Mutating a nanobody against a GGDEF domain-containing protein

The target is a GGDEF domain-containing protein, possibly just one domain of it, and the binder is a nanobody. Every structure and outcome here is a model prediction, not an experimental result.

Target sequence: MTLGRLPPLEAPAQRLRDRWRDESLAAVWLHDGDWYHPAVDALVEGVVEQRDVTGAAERLGRARARLGVGIGEAMDDITCLYAVVGAEVEPQVLRALSVGWVVGNETAPAPVGLVDPWSGLPTLDYLLLRLRETYGEAARQGKDVTATHALVVVDVAVTQVTRFQRLARAAAMGKVMADTFGDGHPMAVVGPGVYAALVPRDVELGARVRELRTAVDRAAEERGVSAVVRRPPRVWVEGLPPSVDDVPALLGASAT

Starting design: QLQLVESGGGLVQPGGSLRLSCEASGSTFSTYLVAWYRQAPGKQRELVAWIIGPDVTGYADSVKGRFTISRDNAKNTVYLQMNSLRPEDTAIYYCAAQGVLRRSGEVHWGKGTPVTVSS

A model of the two together, with the target as the first chain:
């Protein structure tokens, strides 16, 4: 009598996958429609059947990165599978997932949507759409947007930054920008190490720029990225051009 | 070396209850897929219930709603609570275990515990 696998049972792998999904959606995952991928089945089947799952973990990491899922969320998700099984996540599985994620992130389409996944900030394309709305509203109201608004630009770019250093810097700067401007000011990643926010011209603007310089330095030290952040950071107020169509060239010239 | 010992079998009247235990020794049991099988005289061994991790379970259609499998990792034991027993539940009940992670995991069998449901 040989039982290479326990079934003929109900599909244990299928039941385990469903429990993994439920645990992950409760703890980690924001939207259930994009959690599933065939590598999930390969992982669960390999766990039940005592097979090497590192290949499936690598494929899952790649797929997650291509959907814009962050590495932290991808790691927490696979950790949920191990929690459901009653075990600690295996280091070689986390390593394989991470390798796949890096490859998937390198081959992902450029973000043309709303959010840069590394910083969590909106994309330049999103900021440009918000600017078109701002210019259009000002025109309808007979107001001059160049007198009422400006861009605050932050440039912390340095040369010779590795890909992982760039991710760490992006996370740090994303938090600084969100903490400073997150209450309704449009903001974006403009380029590697370059960020912008649309702000009203008011008496607080100079103080806000000074505080931002301090916040950048503090965040760089706290997150261990001082070596890849320009010191001092360049932070300045850029005037808006009369036509919104000139903003991309303005920001491109400023990023150099 | 994982070793499994079943207990709790016996003679019981129809409609009665028994709780079977499968206690493991020689190794940690908590990451094993554990299943109960039964074999009536002259019949093939058939699956009854299984458990993965703390609470992922499954049951044969013939026992759903009457039997409950559970696990107590502190005691290194898996239980089969059998309620509303019927004469057709009469069999030798076997505990089987297999690891579910990337470790060497042959199927381990207990020696069985007899259950007789009879007036």
């Amino acid at each position: 009598m040989t039982l290479g696998r326990l079934p003929p049972l109900e599909a244990p792998a299928q039941r385990l996958r469903d429990r993994w999904r439920d645990e992950s959606l409760a703890a980690v995952w924001l939207h259930d429609g994009d959690w599933y991928h065939p590598a999930v089945d390969a992982l669960v089947e390999g766990v039940v059947e005592q097979r090497d799952v590192t290949g499936a973990a690598e494929r899952l990491g790649r797929a997650r990165a291509r959907l814009g899922v962050g590495i932290g969320e991808a790691m927490d998700d696979i950790t949920c599978l191990y929690a459901v099984v009653g075990a600690e996540v295996e280091p070689q599985v986390l390593r394989a997932l991470s390798v796949g994620w890096v490859v998937g992130n390198e081959t992902a389409p450029a973000p043309v949507g709303l959010v840069d996944p590394w910083s969590g900030l909106p994309t330049l394309d999103y900021l440009l759409l918000r600017l078109r709305e701002t210019y259009g509203e000002a025109a309808r109201q007979g107001k001059d947007v160049t007198a009422t608004h400006a861009l605050v630009v932050v440039d912390v770019a340095v040369t010779q930054v590795t890909r992982f250093q760039r991710l760490a810097r992006a996370a740090a700067m994303g938090k600084v920008m969100a903490d400073t401007f997150g209450d309704g000011h449009p903001m974006a990643v403009v380029g590697p190490g370059v960020y912008a926010a649309l702000v009203p011209r008011d008496v607080e603007l100079g103080a806000r720029v000074r505080e931002l310089r301090t916040a950048v330095d503090r965040a760089a030290e706290e997150r261990g990225v001082s070596a890849v952040v320009r010191r001092p950071p360049r932070v300045w107020v850029e005037g808006l051009p009369p036509s919104v169509d000139d903003v991309p060239a303005l920001l491109g010239a400023s990023a150099t | 070396q994982l070793q499994l010992v079943e207990s709790g079998g016996g003679l019981v009247q129809p409609g009665g209850s028994l709780r079977l235990s499968c206690e493991a020794s020689g190794s940690t049991f908590s990451t094993y897929l554990v299943a109960w099988y039964r074999q009536a005289p002259g019949k093939q061994r058939e699956l009854v219930a299984w458990i993965i991790g703390p609470d992922v379970t499954g049951y044969a259609d013939s026992v759903k709603g009457r039997f409950t499998i559970s696990r107590d990792n502190a005691k290194n034991t898996v239980y089969l609570q059998m309620n509303s027993l019927r004469p057709e539940d009469t069999a030798i009940y076997y505990c089987a275990a297999q690891g579910v992670l990337r470790r060497s995991g042959e199927v381990h069998w207990g020696k069985g515990t007899p259950v007789t449901v009879s007036s």

Numbering runs sequentially along each chain rather than following an antibody scheme. In the binder's CDR2, W50 rests against target L9, P12 and R15, and D55 forms a salt bridge with target R19. CDR3 meets the target around V47, V48 and Q50, while framework residues cover the target's N-terminal loop. Each mutant is built on and compared with the best design so far, called the reference, which is initially the starting design.

G58D adds a carboxylate in CDR2, where the glycine has no lasting target contact. Predicted affinity is roughly maintained, and the reference stays. D58 forms a salt bridge with target R15, but hydrogen bonds from binder T57 to target R15 and from binder Q98 to target V48 disappear. The gain and losses may cancel.

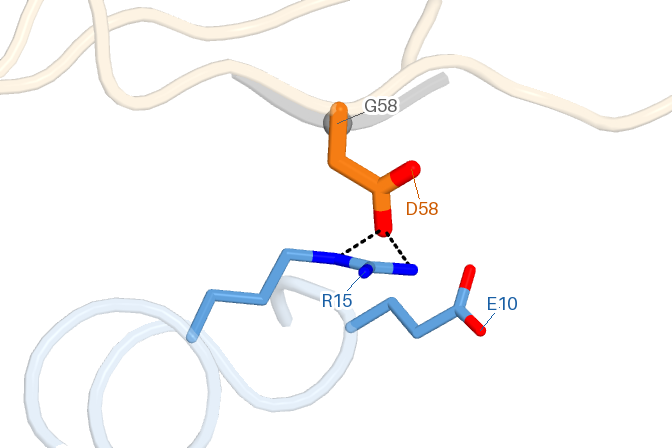
G58D beside target E10 and R15, with the old side chain gray, the new one orange and target residues blue. Dashes in these pictures mark polar contacts in a single prediction; some don't hold up in repeat predictions, and the text doesn't count them.

T31S removes a methyl group from a CDR1 residue that grazes target G86 and A87. This mutant is predicted to bind about as tightly as the reference and is not kept. Serine brushes the same residues and target V85, suggesting that the methyl contributes little here.

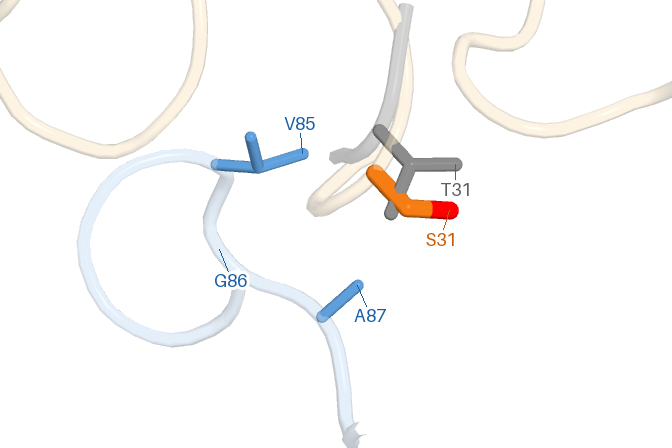
T31S with target V85, G86 and A87.

G99K puts a long, charged side chain on a CDR3 glycine whose backbone hydrogen bonds to target Q50. In the model, the mutant engages the target far less strongly than the reference and is dropped. No reliable bound arrangement emerges. The loop may need glycine's small size or backbone freedom.

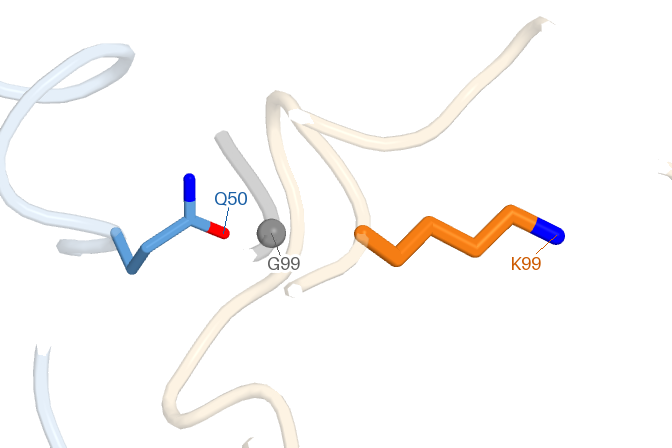
G99K with target Q50.

I52L and Q98R come together. In CDR2, I52 only skims target P12 and V48; in CDR3, Q98 lies against target L6 and Q50 and hydrogen bonds to the target V48 backbone. Predicted affinity increases, and the mutant becomes the reference. L52 reaches target L16, while R98 keeps the backbone bond and adds a hydrogen bond to target Q50. Binder W50 picks up target A11, although binder G105 loses its bond to target Q50. Better hydrophobic fit and arginine's hydrogen bond donors may both help, but their effects cannot be separated.

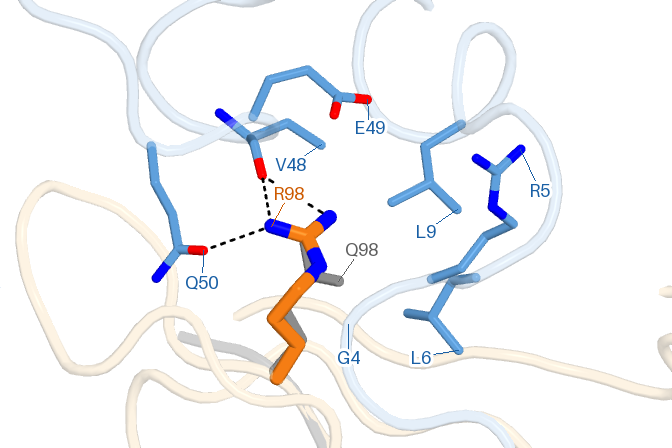
Q98R among target L6, L9, V48, E49 and Q50.

G53Y and V100Y introduce two aromatic rings. Binder G53 lightly touches target V84 and V85, and binder V100 sits against target V48. The mutant is predicted to bind far less tightly than the reference and is discarded. Its placement on the target is uncertain. Crowding is plausible, though either tyrosine could be responsible.

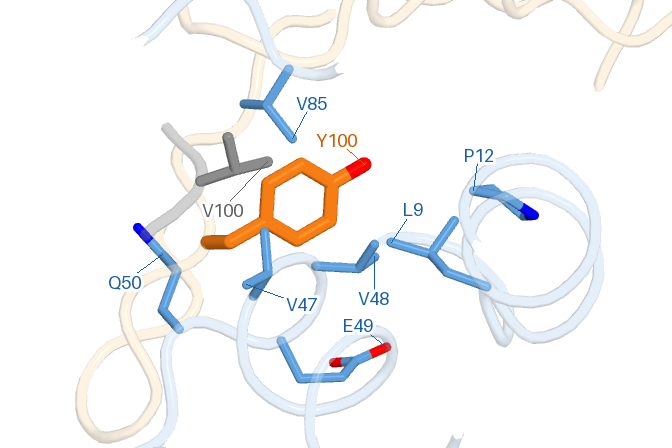
V100Y, laid onto the reference pose, with target P12, V47, V48 and V85.

T57I and R98H alter two hydrogen bonding positions. The binder's T57 backbone bonds to target R15, and its R98 bonds to target Q50 and the target V48 backbone. Modelled engagement is far weaker than that of the reference, which stays. With no dependable pose, contacts cannot explain this. Histidine may fall short of arginine's partners, or isoleucine may disturb CDR2.

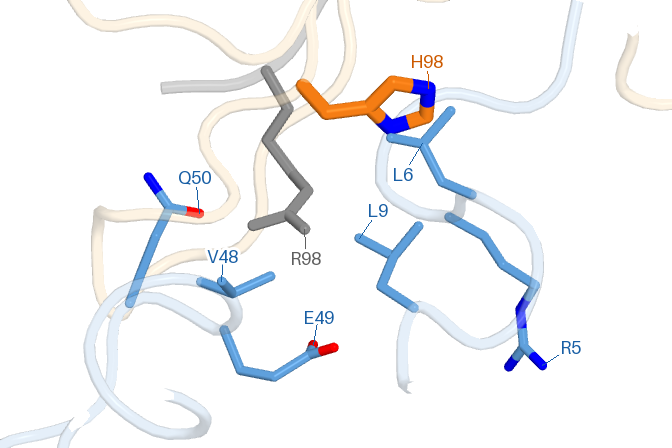
R98H, laid onto the reference pose, with target L6, V48, E49 and Q50.

V56Y and A96Y enlarge two small residues. Binder V56 leans on target R15 and R19, while binder A96 just reaches target L6. Predicted affinity falls sharply, and neither mutation is kept. The model finds no convincing way to seat the binder, perhaps because at least one site lacks room for a ring.

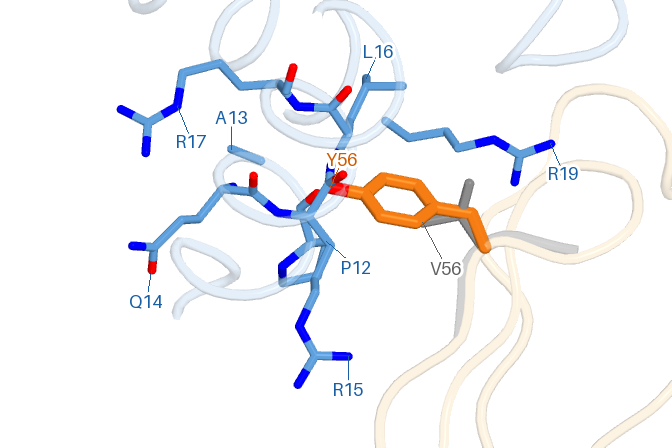
V56Y, laid onto the reference pose, with target P12, R15, L16 and R19.

F29L replaces a CDR1 phenylalanine that has no persistent contact with the target. The mutant is expected to bind less tightly than the reference and is set aside. Leucine makes no lasting contact either, and binder W50 loses target A11. Direct contacts at this position do not explain the decline; the ring may support the binder's own loop structure.

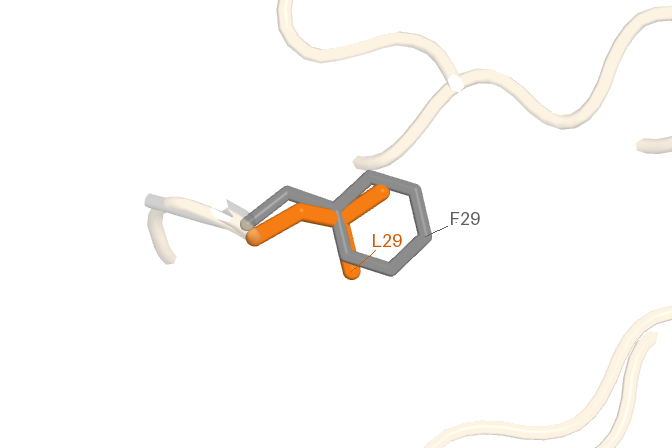
F29L, with no target residue near enough to draw.

P54R exchanges a CDR2 proline, resting on target G86, for a flexible, positive residue. The mutant is predicted to engage the target more strongly and becomes the reference. R54 forms a salt bridge with target E23, lies against target V84 and makes a backbone-to-backbone hydrogen bond with it, while binder V56 gains target L16. Unlike proline, arginine has a backbone NH to donate, so both backbone and side chain may contribute. These gains apparently outweigh the nearby positive charge of target R19 and some lost packing elsewhere.

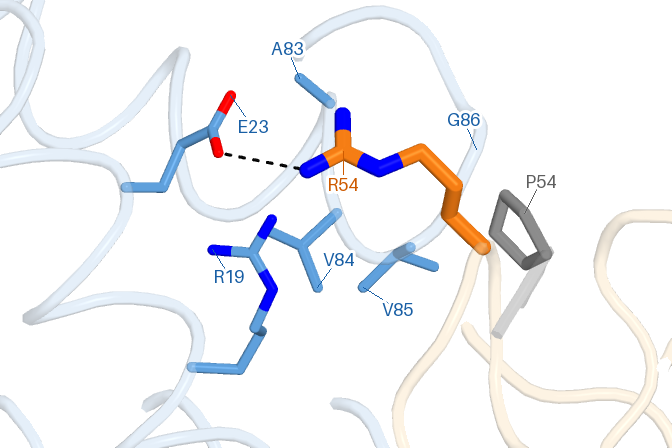
P54R with target R19, E23, V84 and G86.

L101G and V107E remove hydrophobic side chains from CDR3. L101 nestles among target V47, Y82 and V85, and V107 lies along target R5 and L6. Computed affinity drops steeply, so the reference stays. G101 retains a backbone bond to target V47 but loses the packing. E107 keeps its neighbours and adds a hydrogen bond to the target L6 backbone, while binder R54 loses its salt bridge and backbone bond. Uncovering the hydrophobic patch is a likely cost, though the glutamate may share responsibility.

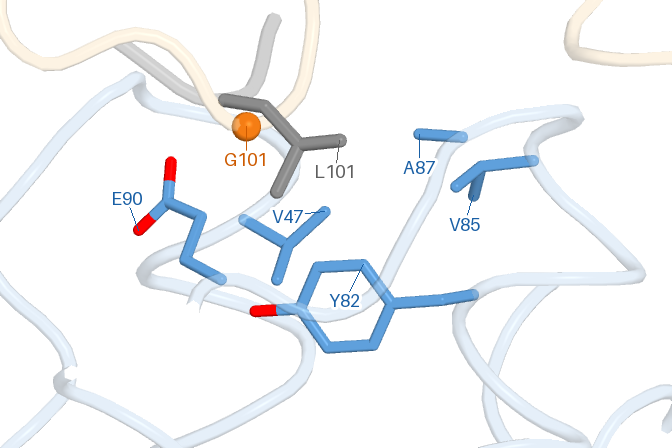
L101G with target V47, Y82 and V85.

T31H and A97K change CDR1 and CDR3 together. T31 now rests on target A87, and A97 has no stable target contact. The mutant is predicted to bind far less tightly than the reference and is dropped. The binder shifts, with H31 touching target V48, Q50 and V85 and K97 finding no target partner. Although H31 hydrogen bonds to target Q50, binder R98 and G99 lose their hydrogen bonds to the target. The new contacts seem a poor exchange for that CDR3 anchoring.

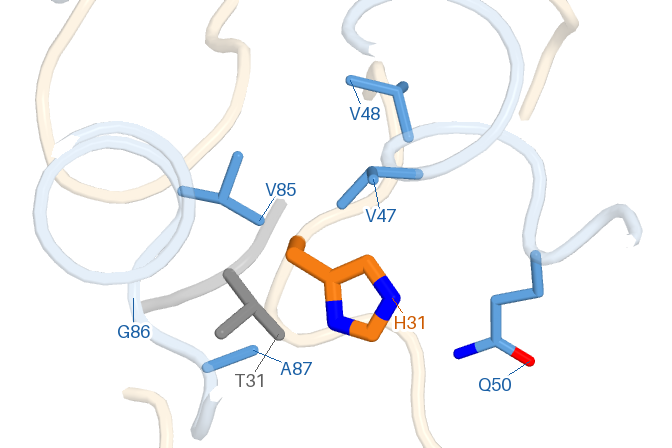
T31H with target V48, Q50, V85 and A87.

G58D and L101G are next combined. Binder G58 grazes target R15, and binder L101 covers target V47, Y82 and V85. In the model, this mutant engages the target far less strongly than the reference and is not kept. It has no trustworthy pose to inspect. Both mutants carrying L101G fare badly, which suggests that the leucine matters without isolating its effect.

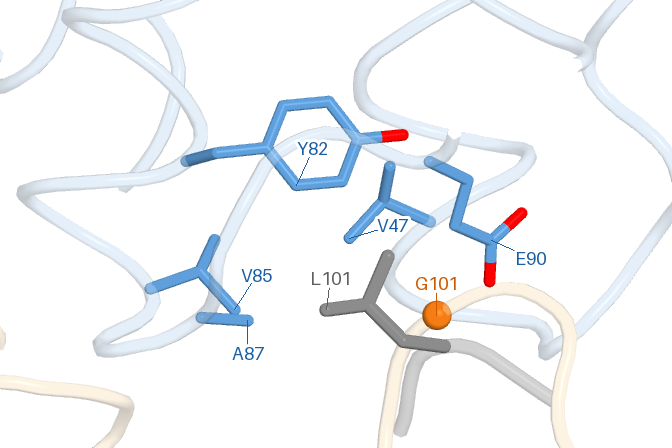
L101G with target V47, Y82, V85, A87 and E90.

V56L and R98L place leucine in both CDR2 and CDR3. V56 touches target R15, L16 and R19, and R98 hydrogen bonds to target V48 and Q50. Predicted affinity decreases, leaving the reference unchanged. L56 loses target R15, and L98 settles against target L6 and Q50 with a side chain that cannot hydrogen bond. Binder R54 also loses its salt bridge and backbone bond. Contacts gained elsewhere apparently fail to replace these polar links.

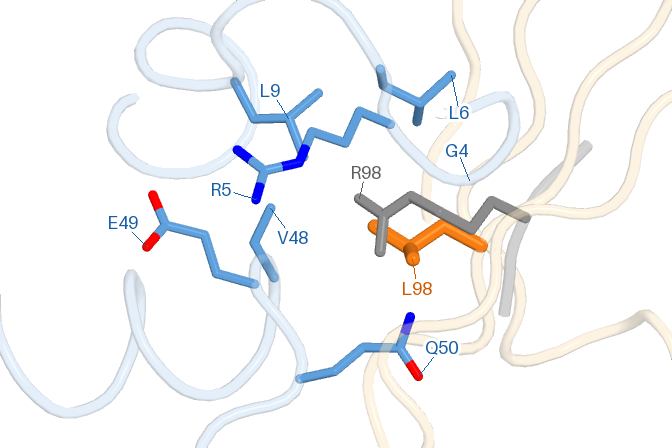
R98L among target L6, L9, V48, E49 and Q50.

G58D is now paired with R103G. Binder G58 skims target R15, and R103 in CDR3 bonds to target Q50 through its backbone. The mutant is predicted to bind far more tightly and becomes the reference. D58 forms a salt bridge with target R15, and G103 preserves the backbone bond. Binder T31 gains target V85, while binder R98 loses its bond to target Q50. Since G58D alone made little difference to the starting design, the gain may come from glycine easing the CDR3 loop, from a salt bridge better supported by the intervening mutations, or from both.

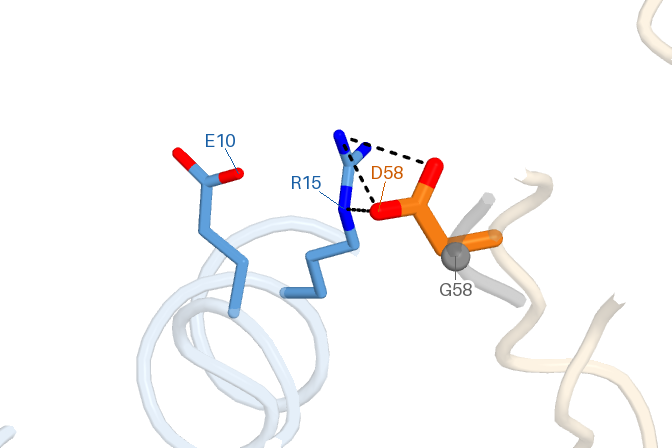
G58D with target E10 and R15.

The best design overall carries I52L, P54R, G58D, Q98R and R103G. Its predicted binding is far stronger than that of the start, and its interface is modelled with confidence.

Final design: QLQLVESGGGLVQPGGSLRLSCEASGSTFSTYLVAWYRQAPGKQRELVAWILGRDVTDYADSVKGRFTISRDNAKNTVYLQMNSLRPEDTAIYYCAARGVLRGSGEVHWGKGTPVTVSS

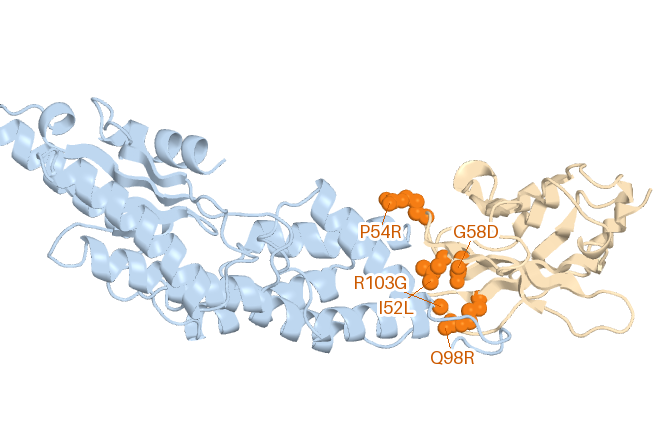
The final complex, with the target pale blue, the binder pale orange and side chains that differ from the start as orange spheres.

Against this target, the predictions favor a CDR2 that complements a charged helix: binder D58 and D55 opposite target R15 and R19, and binder R54 opposite target E23. Hydrophobic packing accompanies these pairs, with binder W50 on target L9 and P12, and the modestly sized L52 and V56 on target L16. In CDR3, they favor a long hydrogen bond donor at 98 for the target V48 backbone, leucine at 101 for target V47, Y82 and V85, and glycines at 99 and 103 whose backbones meet target Q50. Binder L33, Y37, L47, V107 and W109 supply a largely hydrophobic surface for the target's N-terminal loop.

In the binder, the predictions disfavor lysine at 99 and leucine in place of F29. With less certainty, because the mutations came in pairs, they also argue against tyrosine at 53, 56, 96 or 100, histidine or leucine at 98, T31H with A97K, and removing the side chain at 101.